Shaping a nanobody against dimethyladenosine transferase

A phenylalanine in a surface loop lies at the heart of this site on dimethyladenosine transferase from Actinomycetota. Near it run a β-strand, a few arginines and some tyrosines. Every structure and every verdict on binding here comes from computation, with nothing measured in the laboratory.

Target sequence: MPASQYLQSRRRIVAAGPHEIFELLSDPAMHPVIDGSGTVRASRGAAEKLVLGSTFGMDMRLGVPYRITNRVVEFEQDKLIAWRHFNGHRWRYELEPVAGGTLVTETWDASRLRYKWVLRPLGFTRSTGPNMERTLERLAAHFAPEPR

Starting nanobody: DVQLVESGGGLVQPGGSLRLSCAASGRTFSIYTMGWFRQAPGKAREFVVAIDVDGDIIDAVSLEGRFTISRDNAKNTVYLQINSLRPEDTAVYYCASIGPASILQILRPSGYDYWGQGTLVTVSS

Structure prediction before any mutation:
């Protein structure tokens, strides 16, 4: 059965331990560095390490510049972090130690939104999968043995 | 129909702060994204900040986080806290509402269905 268009995941093994990856994900300044969508431009302000309930601003561009405020809503040190984005959908990262590093699962979760059906005509359900794959590729490249 | 009434405008000194309110009446407030726009004399109406039904916030990069929005669904009211006021913040401030919408619709005045009459904020130099 095809996956739900409002709940999509991509997975990749990253050659680093879960703690190192979690520390990167918990640093909002690194989000533009790994962003596969091309829309995340910068974090705002001096970011402290994210914990449950942390808010962080992110400068975005989708034809025009704007800023959003994300909030961390799921958190397990070195295992799981998720934040809610504008409109309430979540970006979740889950880290599982495996041979060769860490299995990183990135999930876009819009499955519980009251108005999720407005997202389909706007193209979000089509673009999110490829964007997540690119994010995981950039994350893996960050921990690769040689500089890029 | 939704009727929106702004209040809290006035004259302030540079560096000061001001809190605007927007009271909504009519249809169910809780299903609307609420936004603030402003219009300086001789200029186009520009986006300031918006808050959706779940409290998620989007704002204009150029305003450098000096504008904070909140909503109280029990009181059908949205608030705009303006800090570190500058003379260039002098404008009529408008509250507006839109149903479920994309970010691009939320950022533009033409996306909004209901508007208040505005409240004037003057920052003296």
């Amino acid at each position: 059965m095809p996956a739900s268009q409002y709940l999509q995941s991509r997975r990749r093994i990253v050659a680093a331990g879960p703690h190192e990856i979690f520390e990167l994900l918990s640093d909002p300044a690194m989000h533009p560095v790994i962003d596969g969508s091309g829309t995340v431009r910068a974090s705002r302000g001096a970011a402290e390490k994210l914990v449950l309930g942390s808010t962080f601003g992110m400068d975005m561009r989708l034809g025009v510049p704007y800023r959003i405020t994300n909030r961390v809503v799921e958190f397990e040190q070195d295992k799981l972090i998720a934040w809610r984005h504008f409109n309430g959908h979540r970006w979740r990262y889950e880290l599982e130690p495996v041979a060769g590093g860490t299995l990183v699962t990135e999930t876009w979760d819009a499955s519980r939104l009251r108005y999720k059906w407005v997202l389909r005509p706007l193209g979000f359900t089509r673009s999110t999968g490829p964007n997540m794959e690119r994010t995981l590729e950039r994350l893996a490249a960050h921990f690769a043995p040689e500089p890029r | 129909d939704v009727q929106l009434v702004e209040s809290g405008g006035g004259l302030v000194q540079p560096g000061g702060s001001l809190r605007l309110s927007c009271a909504a009446s009519g249809r169910t407030f809780s299903i609307y994204t609420m936004g603030w726009f402003r219009q300086a004399p001789g200029k186009a109406r520009e986006f300031v900040v918006a808050i959706d039904v779940d409290g998620d916030i989007i704002d204009a990069v150029s305003l450098e986080g000096r504008f904070t929005i909140s909503r109280d669904n029990a009181k059908n009211t949205v608030y705009l806290q303006i800090n570190s006021l500058r003379p260039e913040d002098t404008a009529v401030y408008y509250c507006a509402s839109i149903g479920p919408a994309s970010i691009l619709q939320i950022l533009r005045p033409s996306g909004y269905d209901y508007w208040g009459q505005g409240t004037l904020v003057t920052v003296s130099s």

Residues are numbered sequentially along each chain, without an antibody numbering scheme. The phenylalanine is the target's F86, and the nanobody meets it with D52, D56 and I58 of CDR2 and I103 and I106 of CDR3. Binder residues 57 and 59 pair backbone to backbone with the target's strand at T69 and R67, while framework residue V61 rests against the same strand. Each step makes one or more swaps in the parent sequence, the best design so far, and is judged against it.

The first step, V53→Q in CDR2, is predicted to be harmless but no real help. Valine has no steady contact with the target, whereas the longer glutamine reaches the target's Y115. Merely touching that ring seems insufficient, and the swap is dropped.

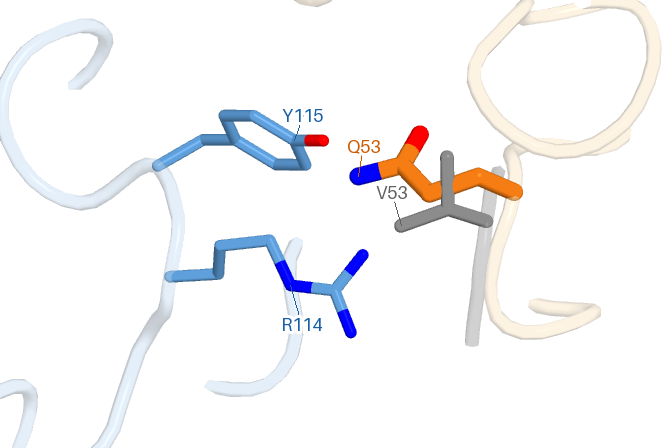
V53→Q beside the target's R114 and Y115, with the old side chain gray, the new one orange and target residues blue. Throughout, dashed lines are the polar contacts of just the one model drawn; the text goes by what most predictions agree on, which may be fewer bonds.

D56→P, also in CDR2, is predicted to be very harmful, leaving no reliable model of the complex. In the parent, D56 forms a salt bridge with the target's R84, lies against F86 and hydrogen-bonds to the backbone of G88. Proline has neither the charge nor a side chain capable of hydrogen bonding, and it probably distorts the loop as well.

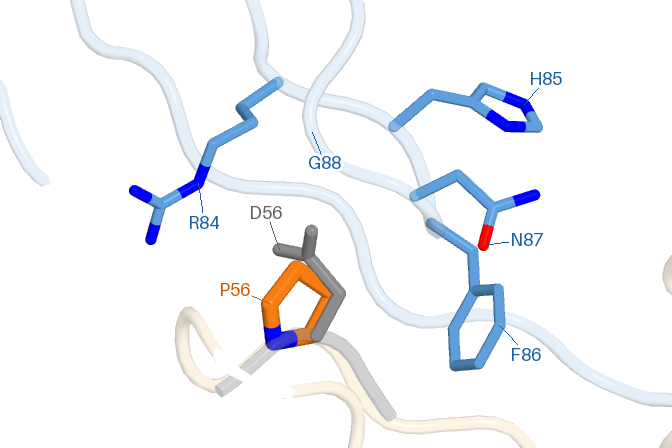
D56→P with the target's loop region from R84 to G88.

Next door, I57→T is predicted to be neutral. Threonine keeps the backbone pairing with the target's T69 and adds a hydrogen bond to that residue. However, the binder's D54 loses its salt bridge to R84 and D56 its bond to G88, so gains and losses may cancel. The parent stands.

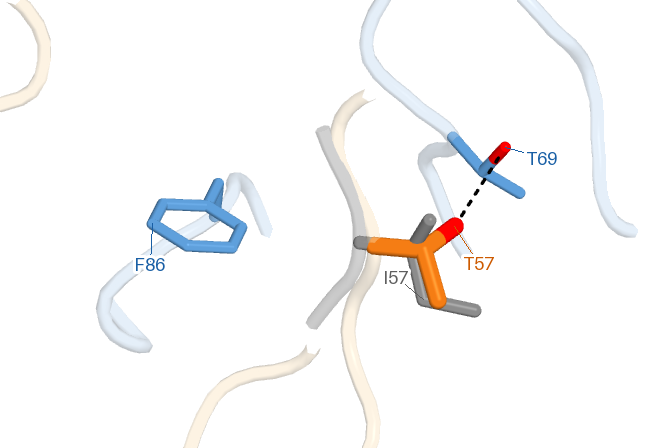
I57→T near the target's T69 and F86.

V53→Y is predicted to be helpful. Like glutamine, tyrosine reaches the target's Y115, which valine does not. The difference plausibly lies in its broad, rigid ring, which can bury more surface against another aromatic. This variant becomes the parent sequence.

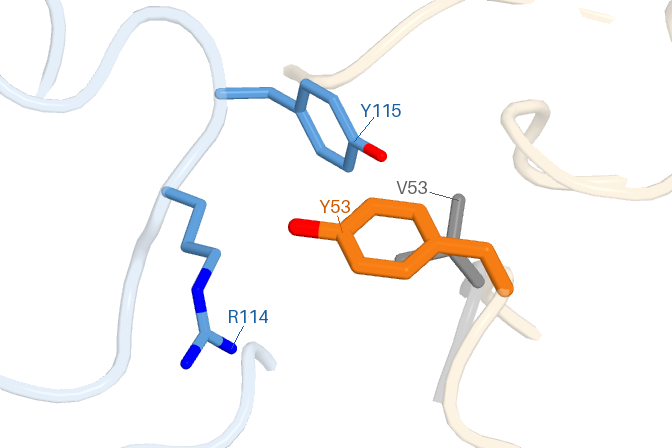
V53→Y beside the target's R114 and Y115.

The combination Y53→V/D56→T/I58→R is predicted to be severely harmful, and no convincing complex forms. It gives up the new contact with Y115, removes the charge facing R84, and puts arginine where I58 nestles among the target's Y66, I68 and F86. A charge in that hydrophobic patch is likely costly, though the swaps cannot be judged separately.

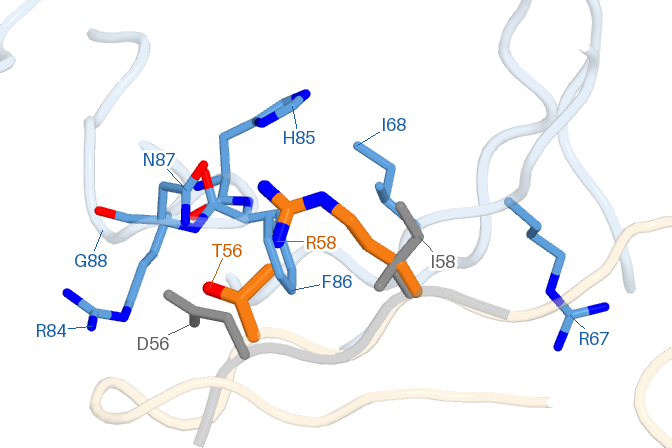
D56→T and I58→R laid onto the parent's pose, with the target's R67, I68, R84 and F86.

Great harm is also predicted for D54→N/P100→T/A101→T, whose placement on the target is uncertain. In the parent, D54 pairs with the target's R84, while in CDR3 P100 lies against Y115 and A101 grazes N87. Lost charge, a looser loop or crowding by the branched threonines could each contribute.

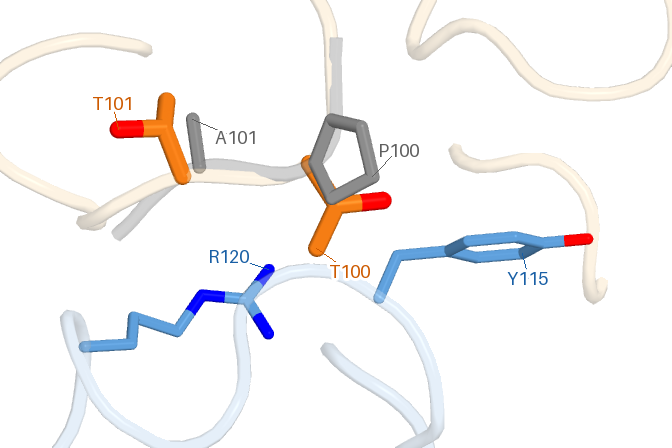
P100→T and A101→T laid onto the parent's pose, near the target's Y115 and R120.

Y53→V/I57→G/S102→R/I103→G is predicted to be highly harmful and yields no trustworthy pose. The binder's S102 has no steady contact to lose in this parent, but Y53 meets the target's Y115, I57 pairs with T69, and I103 sits against Y66 and F86. Glycines may both loosen the strand pairing and leave a hole beside those rings.

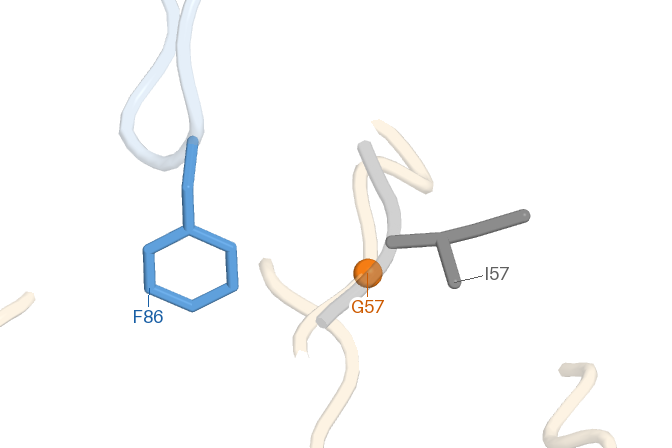
I57→G near the target's F86.

With Y53→K/D59→Y/L107→P, the prediction is again strongly harmful, and the complex cannot be modelled with confidence. Besides replacing the ring at 53, the step removes the salt bridge from the binder's D59 to the target's R67 and the leucine that covers Y66. Proline may also bend CDR3 out of shape.

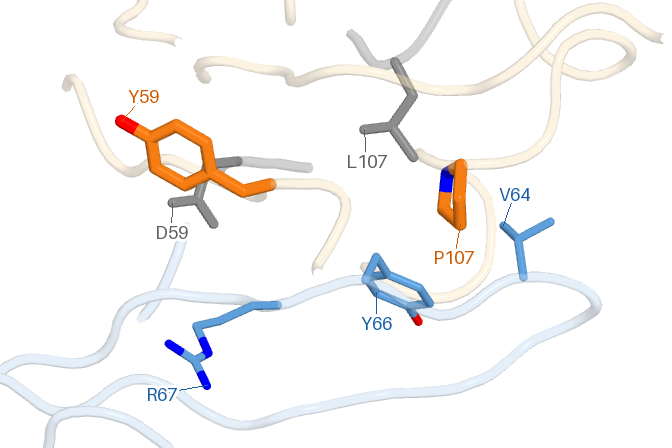
D59→Y and L107→P with the target's V64, Y66 and R67.

I58→V/D59→N/P100→Y/S102→Y is predicted to be very harmful too, with no dependable pose. Valine trims the side chain facing the target's Y66, I68 and F86, and asparagine neutralizes the partner of R67. CDR3 must also accommodate tyrosines, one replacing the proline against Y115. Any of these could be responsible.

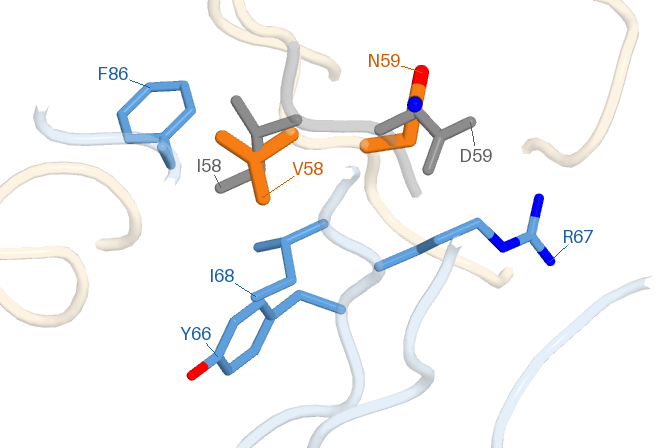
I58→V and D59→N with the target's Y66, R67, I68 and F86.

I57→T/S102→Y/I106→V is predicted to be helpful. Y102 reaches the target's P121 and L122, where the parent's serine makes no steady contact, and V106 stays against F86. T57 only brushes the target, losing the backbone bond to T69. Elsewhere, F29 and Y32 of CDR1 take over from Y53 at the target's Y115, and the binder's V61 gains a backbone hydrogen bond to R44. The new hydrophobic contact at 102 is an attractive explanation, but it is not tested alone. All three swaps enter the parent sequence.

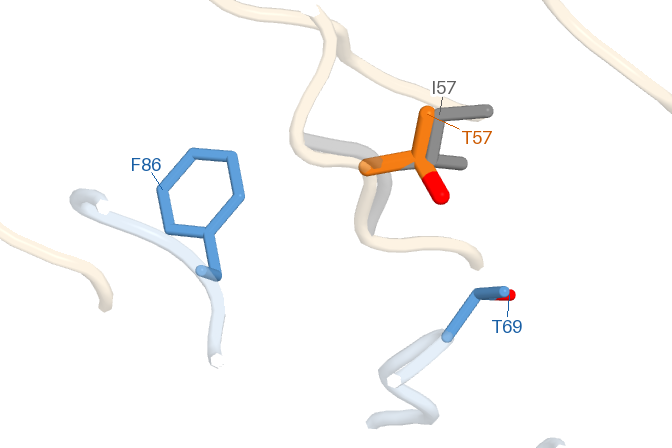
I57→T near the target's T69 and F86.

For D52→F/T57→E/A101→G/I103→L, the predicted effect is severely harmful, and no credible complex emerges. In the parent, D52 lightly touches the target's F86 and N87, T57 skims the strand, A101 bonds through its backbone to N87, and I103 meets Y66 and F86. A bulky phenylalanine, a new charge and a reshaped CDR3 may together be more than this region can accept.

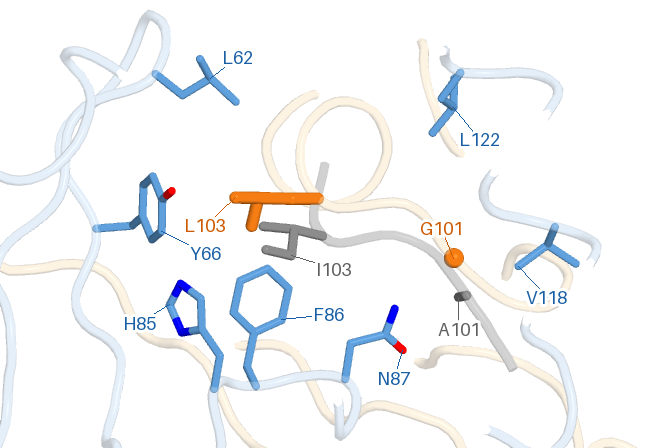
I103→L and A101→G with the target's Y66, F86, N87 and neighboring residues.

Y32→W/A50→G/D59→S/I103→L is predicted to be harmful, although a pose survives. Tryptophan keeps the contact with the target's Y115, and position 50 makes no steady contact either way. S59 preserves the backbone pairing with R67 but loses the salt bridge and side-chain packing. L103 holds Y66 but lets go of F86, and the binder's V61 loses its bond to R44. The losses at 59 and 103 are the likeliest causes, and the parent stays.

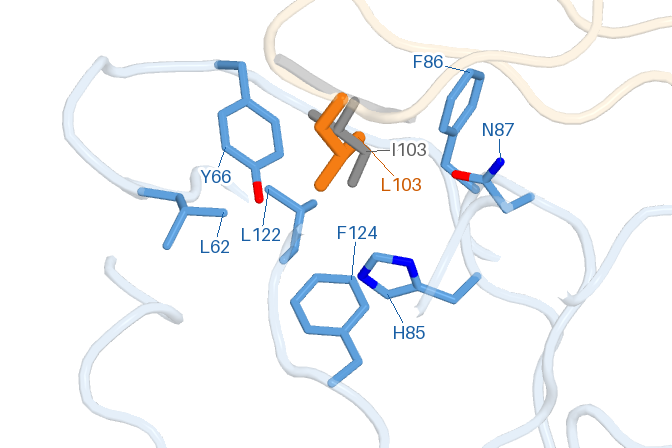
I103→L among the target's L62, Y66, F86 and L122.

On its own, D56→S is predicted to be harmful. Serine still touches the target's F86 and hydrogen-bonds to R84, but the salt bridge and the bond to G88 disappear. The binder's T57 regains its pairing with T69, Y102 trades P121 for L62 and F124, and V61 loses some of its hold. Together with the proline result, this suggests that position 56 needs the carboxylate, for which a hydroxyl is an incomplete substitute.

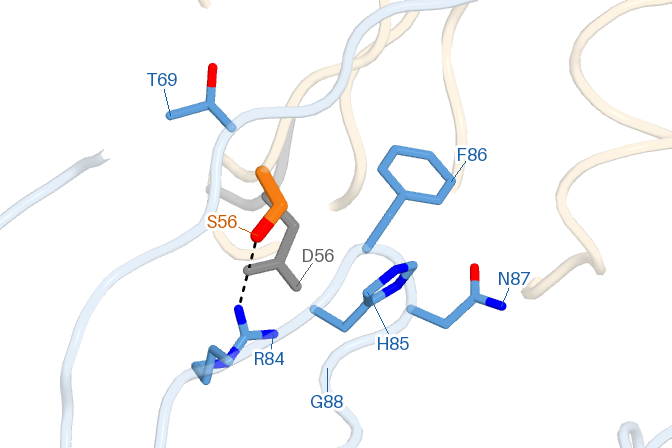
D56→S with the target's T69 and residues R84 to G88.

D56→Y/T57→Y/D59→P is predicted to be extremely harmful, leaving the binder without a reliable position. The salt bridges to the target's R84 and R67 can no longer form, and large rings enter CDR2. Proline also lacks the backbone NH that strand pairing with R67 would ordinarily use.

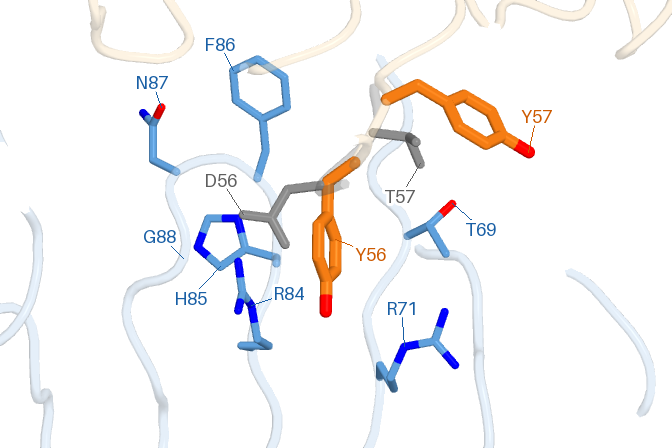
D56→Y and T57→Y with the target's T69, R71, R84 and F86.

D54→T/I58→V/I98→R/Q105→L is predicted to be helpful. T54 exchanges the salt bridge with the target's R84 for a backbone hydrogen bond and settles against G88. V58 keeps Y66 and F86 but no longer reaches I68. Positions 98 and 105 in CDR3 have no steady target contact before or after, so contacts do not explain any part they play. Y53 returns to Y115 in place of F29 and Y32, adding a hydrogen bond to its backbone, and Y102 shifts from P121 to L119. No single swap can take the credit, and all four are kept.

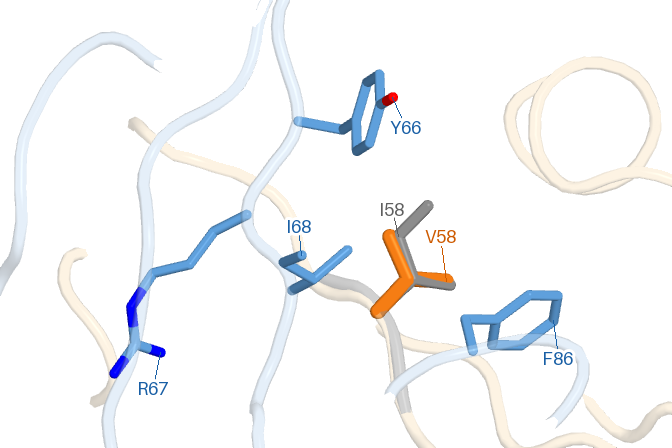
I58→V with the target's Y66, R67, I68 and F86.

This is the best design overall. It carries V53→Y/D54→T/I57→T/I58→V/I98→R/S102→Y/Q105→L/I106→V, has a confidently modelled interface, and is predicted to bind far better than the starting nanobody.

Final sequence: DVQLVESGGGLVQPGGSLRLSCAASGRTFSIYTMGWFRQAPGKAREFVVAIDYTGDTVDAVSLEGRFTISRDNAKNTVYLQINSLRPEDTAVYYCASRGPAYILLVLRPSGYDYWGQGTLVTVSS

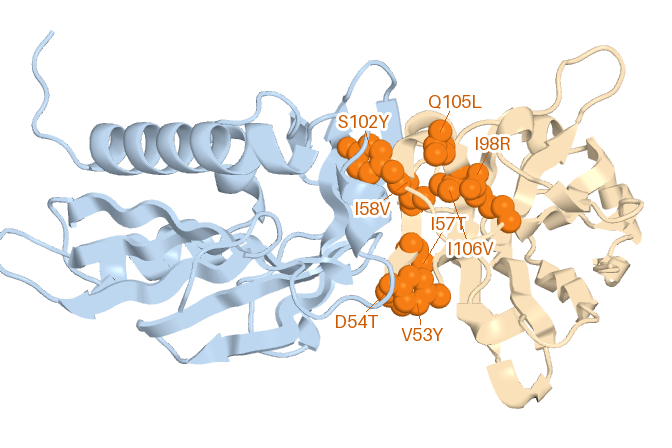
The final complex, with the target pale blue, the binder pale orange and side chains that differ from the start as orange spheres.

The predictions favor a binder that covers the target's F86 and Y66 with aliphatic side chains: isoleucine or valine at 58 and 106, isoleucine at 103 and leucine at 107. They favor aspartate at 56 facing R84 and, on less direct evidence, at 59 facing R67, with the backbone at 57 and 59 free to pair with the target's strand. The charge at 54 appears dispensable. At the edges, tyrosine at 53 suits the target's Y115, and tyrosine at 102 appears to suit L119 and L122. They disfavor replacing D56, even with serine. Designs with proline in the pairing strand, a charge at 58 or glycine at 103 also fare badly, though those swaps appear only in combination with others.